# Designing a nanobody against an archaeal TfoX family protein

Target, a TfoX family protein from Archaea (possibly one domain of it): MADVAELKAALVAALSPLDGITWKRMFGCDAVFYNDMIFALVWKEGRLGLKYTEPEDFAERMAHSGSDRWSPGGRTTKHWILIPSSVAESTSQLSGWASIAHATIL

Starting nanobody, numbered sequentially rather than by an antibody scheme: QVQLVESGGGLVQPGGSLRLSCVASGFTISKYVMNWFRQAPGKEREFVAGVNLIYNFTYYADSVKGRFTVSRDDAKNTVYLQMNSLKPEDTGVYYCKRVGRRGIPSLWGQGTQVTVSS

Every structure and binding effect here is a computed prediction, not a measurement.

## CDR3 and its neighbouring loops

Problem: After changing the binder's G to Y at position 100, R to H at 101 and S to V at 106, is binding predicted to be more or less avid?

Solution: Far less avid, it seems, so the starting design remains the incumbent, the best so far. Its R101 rests on target L106, and its S106 donates or accepts a hydrogen bond at target E56, which valine cannot do. The variant has no reliable placement, and no single change can be blamed.

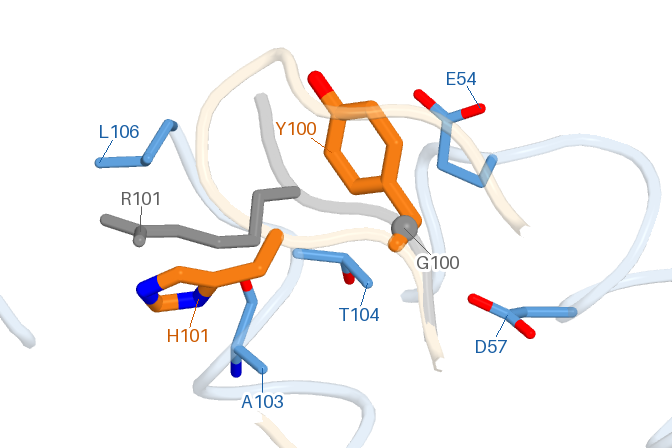
G to Y at 100 and R to H at 101 near target D57, T104 and L106, with old side chains gray, new ones orange and target residues blue. Here and below, any dashes link polar atoms that lie close in one sampled model; the discussion ignores those that don't recur across predictions.

Problem: Is the variant with Y to L at position 59 and R to V at 102 predicted to bind more strongly?

Solution: No, it appears far weaker, and its docking is uncertain. Binder Y59 lies against target G96 and S99, and binder R102 against target M37. Shorter side chains may not reach these surfaces.

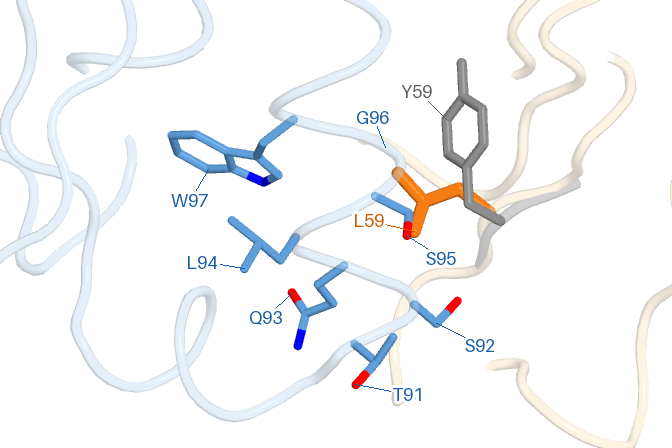
Y to L at 59, laid onto the incumbent's pose, near target S92, S95 and G96.

Problem: Characterise the predicted effect of F to I at position 57, G to L at 100 and R to K at 102.

Solution: Strongly unfavourable, with no dependable model of the complex. Binder F57 covers target P17, L18 and S99. A branched isoleucine may fit there less well than a flat ring, though the other changes could also be responsible.

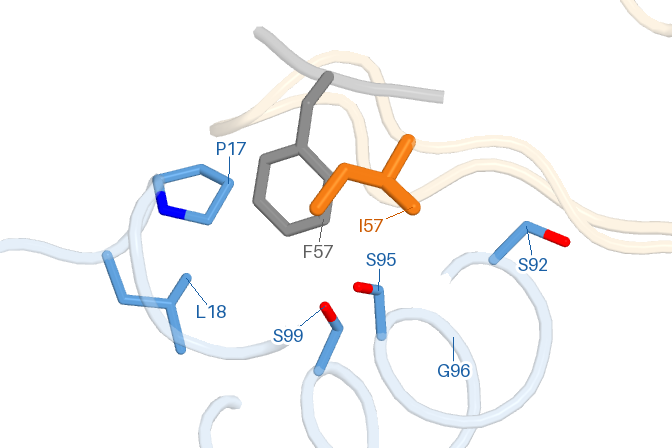
F to I at 57 near target P17, L18 and S99.

Problem: Is predicted binding gained or reduced with R to Q at position 102?

Solution: Reduced, and the binder's placement becomes doubtful. In this design, arginine's long side chain may be useful for reaching target M37.

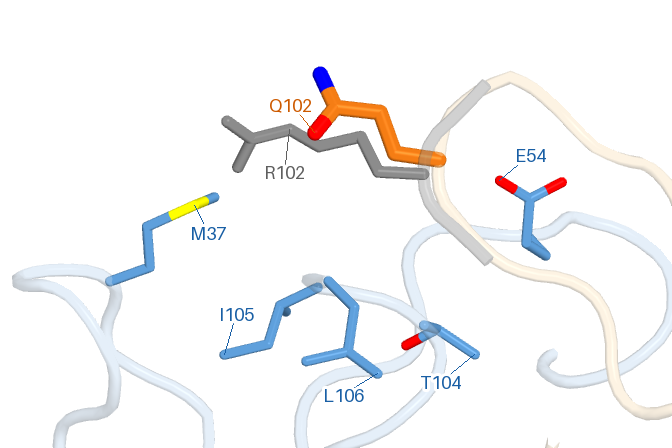
R to Q at 102 near target M37 and L106.

Problem: After V to M at position 33 and R to H at 102, is modelled binding more or less avid?

Solution: Far less avid, with no clear docking. Binder V33, in CDR1, sits against target A103, where methionine might be crowded. The arginine that meets target M37 is also gone.

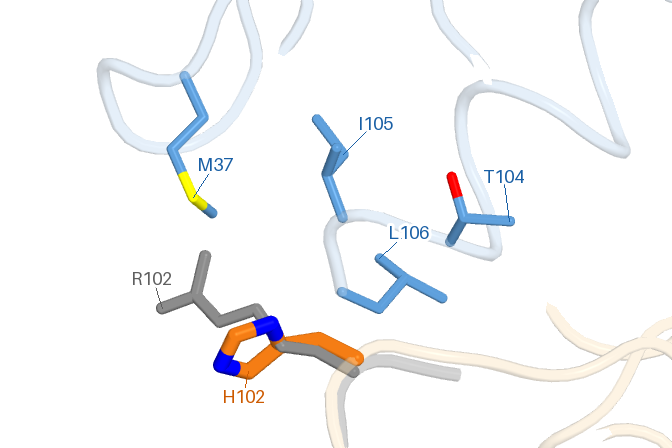
R to H at 102, laid onto the incumbent's pose, near target M37 and L106.

## CDR2 and the flanking contacts

Problem: Is the variant with N to D at position 52, Y to R at 55 and F to G at 57 predicted to bind more strongly?

Solution: No, it appears far weaker and cannot be placed reliably. Binder N52 hydrogen-bonds to target S99, while binder Y55 and F57 cover the target's P17–D19 loop and Y55 also meets its H102. Losing both rings plausibly removes much nonpolar contact.

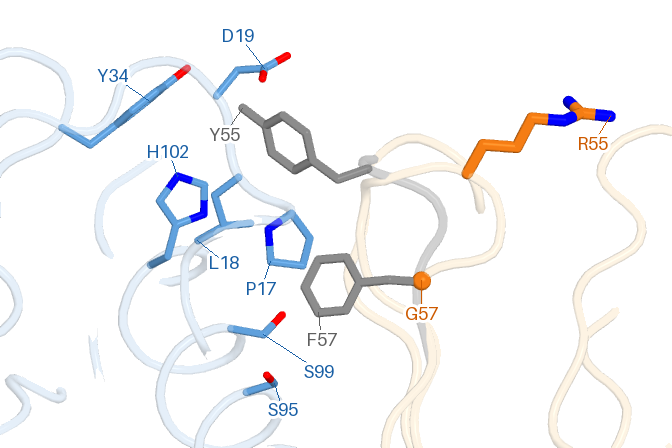
Y to R at 55 and F to G at 57, laid onto the incumbent's pose, near target P17, L18, D19 and H102.

Problem: Characterise the predicted effect of Y to V at position 32 and S to R at 106.

Solution: Strongly unfavourable, leaving the docking unresolved. Binder Y32 has no lasting target contact, though it may support CDR1. Arginine could in principle pair with target E56, but it is much bulkier than the serine bonded there.

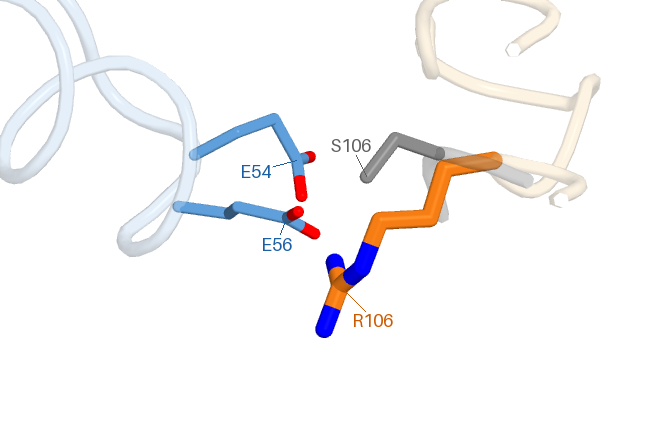
S to R at 106 near target E54 and E56.

Problem: Is predicted binding gained or reduced with N to Q at position 52, I to V at 54 and Y to D at 55?

Solution: Greatly reduced, with no trustworthy placement. Binder I54 only grazes target L106, so the other changes are likelier suspects. Glutamine may overshoot target S99, and aspartate replaces a ring with a negative charge beside target D19.

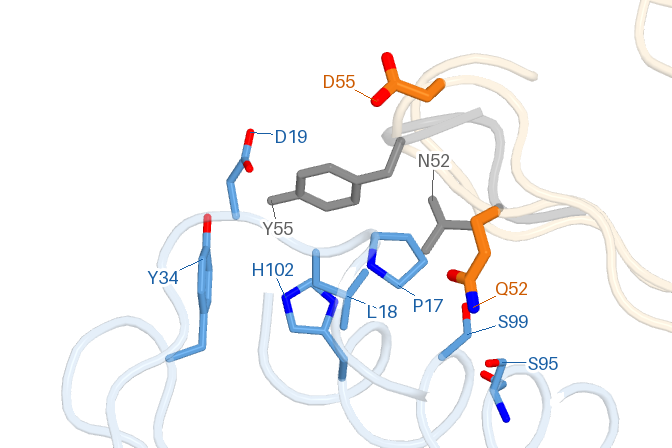
Y to D at 55 and N to Q at 52, laid onto the incumbent's pose, near target D19, S99 and H102.

Problem: After F to Y at position 57, is modelled binding more or less avid?

Solution: Far less avid, and the docking becomes uncertain. Only a hydroxyl is added, which suggests that the site by target P17 and L18 has little room for it or no polar partner. The starting design is still the incumbent.

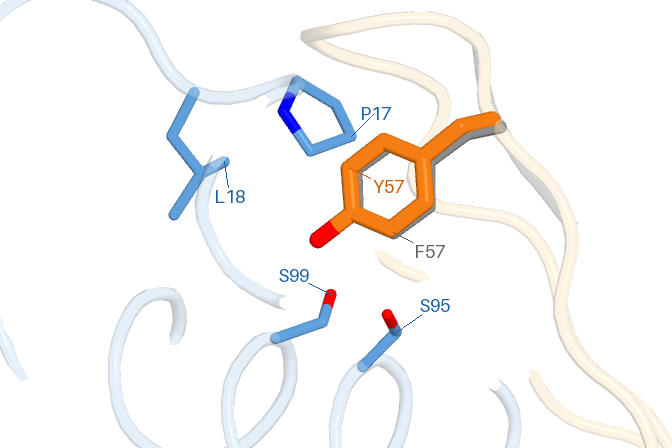
F to Y at 57 near target P17, L18 and S99.

## Around the CDR3 loop

Problem: Is the variant with N to D at position 35, V to Y at 99 and G to Y at 100 predicted to bind more strongly?

Solution: Yes, it appears stronger and becomes the incumbent. Binder Y99 keeps valine's contact with target I100, adds target D57 and hydrogen-bonds to target R61. Binder Y100 lies against target E54 and T104, where glycine made only glancing contact with the surface. Binder D35 brushes target R61 and I100.

The rings probably fill unused space, but credit belongs to the group. Y100 also appeared in the first variant, so it is no guarantee of improvement.

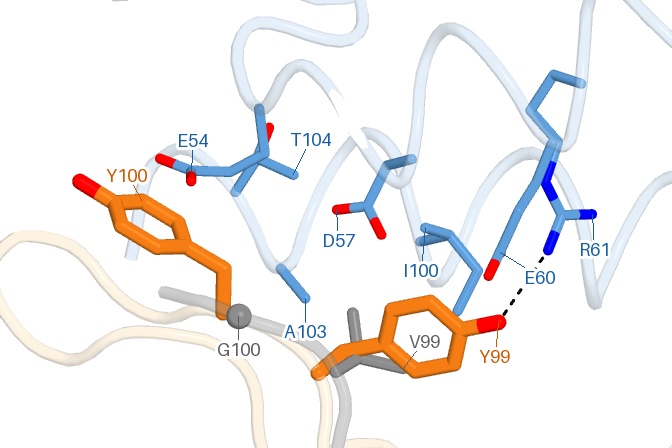
V to Y at 99 and G to Y at 100 near target E54, D57, R61, I100 and T104.

Problem: Characterise the predicted effect of I to K at position 54 and R to Q at 102.

Solution: Favourable, giving a new incumbent. Binder K54 grazes target Y34 instead of L106, and binder Y55 gains a hydrogen bond to target D19. Binder R102 had already shifted from target M37 to L106, a contact glutamine keeps. That shift may explain why a change that hurt the starting design is acceptable here.

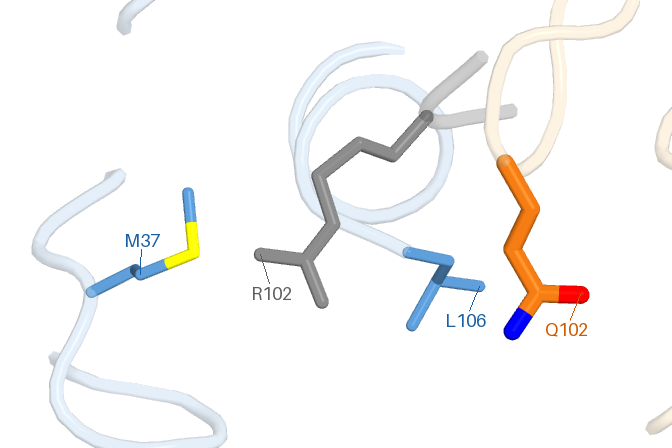
R to Q at 102 near target M37 and L106.

Problem: Is predicted binding gained or reduced with Y to K at position 100 and Q to F at 102?

Solution: Reduced, so the incumbent stays. Binder K100 keeps target E54 and T104 and adds a salt bridge to E54, while binder F102 still meets target L106. These contacts do not explain the loss, but they show that an extra salt bridge need not improve a design.

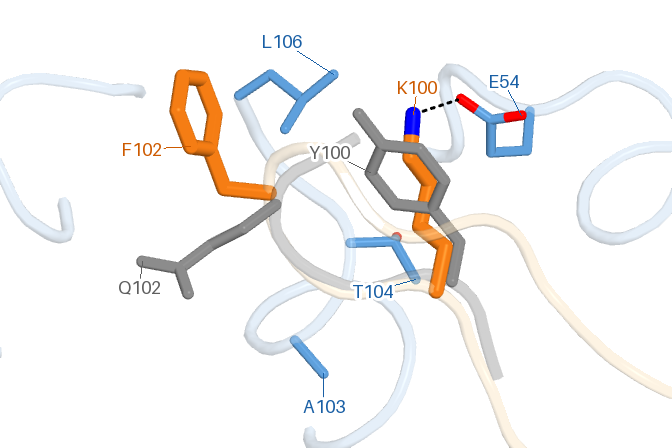
Y to K at 100 and Q to F at 102 near target E54, T104 and L106.

## The aromatic face of CDR2

Problem: After V to A at position 33 and Y to F at 59, is modelled binding more or less avid?

Solution: Far less avid, with no dependable docking. Binder V33 now meets target S99, and binder Y59 lies on target S92 and G96. Either valine's bulk or tyrosine's hydroxyl may matter, or both.

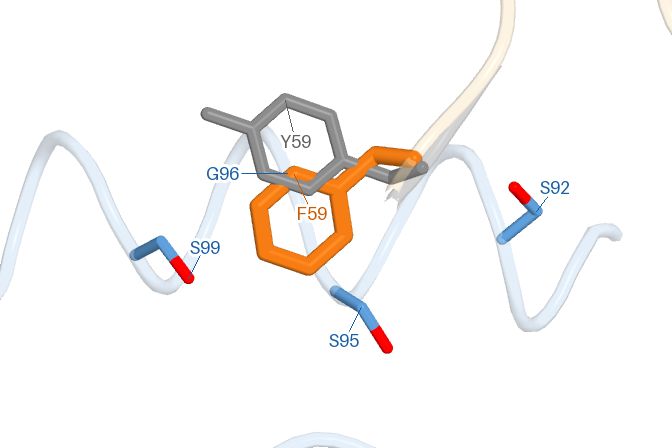
Y to F at 59, laid onto the incumbent's pose, near target S92 and G96.

Problem: Is the variant with Y to D at position 55, F to L at 57 and Q to Y at 102 predicted to bind more strongly?

Solution: No, it appears far weaker, and its placement is unresolved. It gives up binder Y55, hydrogen-bonded to target D19, and the F57 ring over target P17, L18 and S95. Those losses are plausible causes, though replacing binder Q102 beside target L106 may contribute.

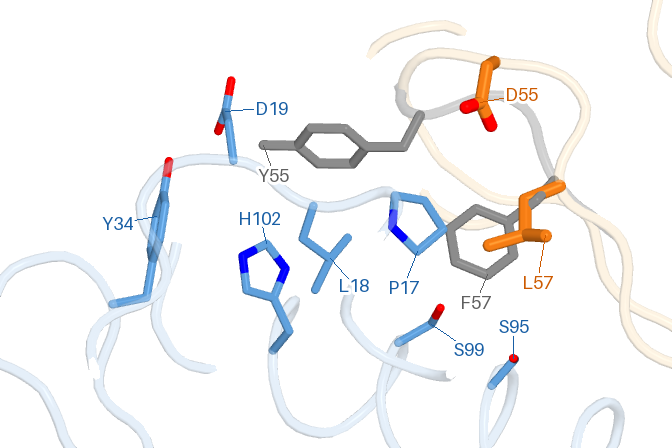
Y to D at 55 and F to L at 57, laid onto the incumbent's pose, near target P17, L18, D19 and H102.

Problem: Characterise the predicted effect of Y to G at position 59.

Solution: Strongly unfavourable, with no reliable complex. This lone change shows that binder Y59 matters, probably because its ring lies flat over the small target residues S92 and G96.

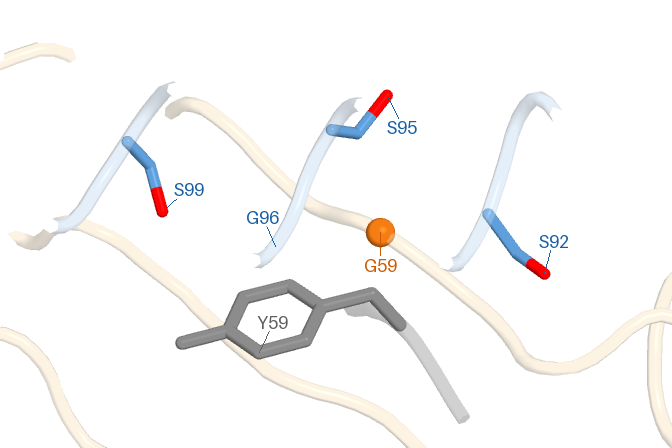
Y to G at 59 near target S92 and G96.

## The edge of CDR3

Problem: Is predicted binding gained or reduced with R to Y at position 101?

Solution: Gained by a large margin, making this the incumbent. Binder R101 only skimmed target A103 and L106, and Y101 just brushes A103, so direct contact does not explain the gain.

Elsewhere, binder F57 gains target S99, Y99 gains target T104, and D62 gains a hydrogen bond to target S90. The hydrogen bonds from binder Y55 to target D19 and from binder S106 to target E56 disappear. Tyrosine may reshape CDR3 and reseat the binder.

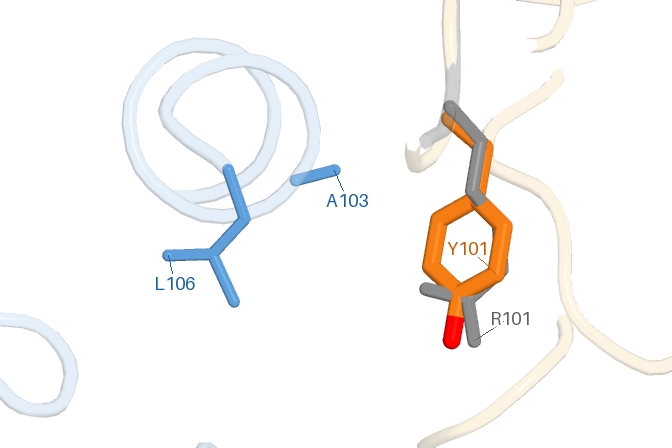
R to Y at 101 near target A103 and L106.

## What this target wants

The best design overall carries D35, K54, Y99, Y100, Y101 and Q102. It has a confidently modelled interface and is predicted to bind far better than the start.

Final sequence: QVQLVESGGGLVQPGGSLRLSCVASGFTISKYVMDWFRQAPGKEREFVAGVNLKYNFTYYADSVKGRFTVSRDDAKNTVYLQMNSLKPEDTGVYYCKRYYYQGIPSLWGQGTQVTVSS

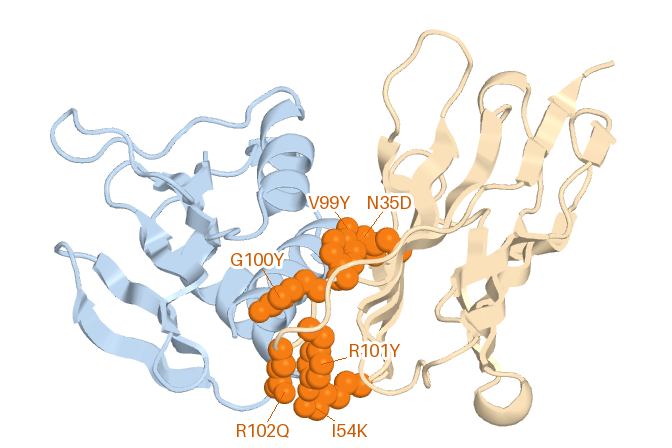
The final complex, with the target pale blue, the binder pale orange and side chains that differ from the start as orange spheres.

In CDR2, the predictions favor Y55 and F57 over the target's P17–D19 loop, Y59 over target G96, and N52 bonded to target S99. Single changes support F57 and Y59 directly, while the evidence for Y55 and N52 comes from combinations.

In CDR3, they favor tyrosines at 99 and 100, spread across target E54, D57, R61, I100, T104 and L106, and another at 101, whose benefit seems indirect.

Other binder contacts were never varied but persist: K97 forms salt bridges with the acidic target helix at E56 and D57, F37 and W108 rest on that helix, and the Y60 backbone and D62 hydrogen-bond to target S90, S92 and Q93.

The predictions argue against shrinking the CDR2 rings, adding a hydroxyl at 57 or adding charge merely to make a salt bridge. They also suggest caution in replacing V33, and judging position 102 afresh whenever its neighbours change.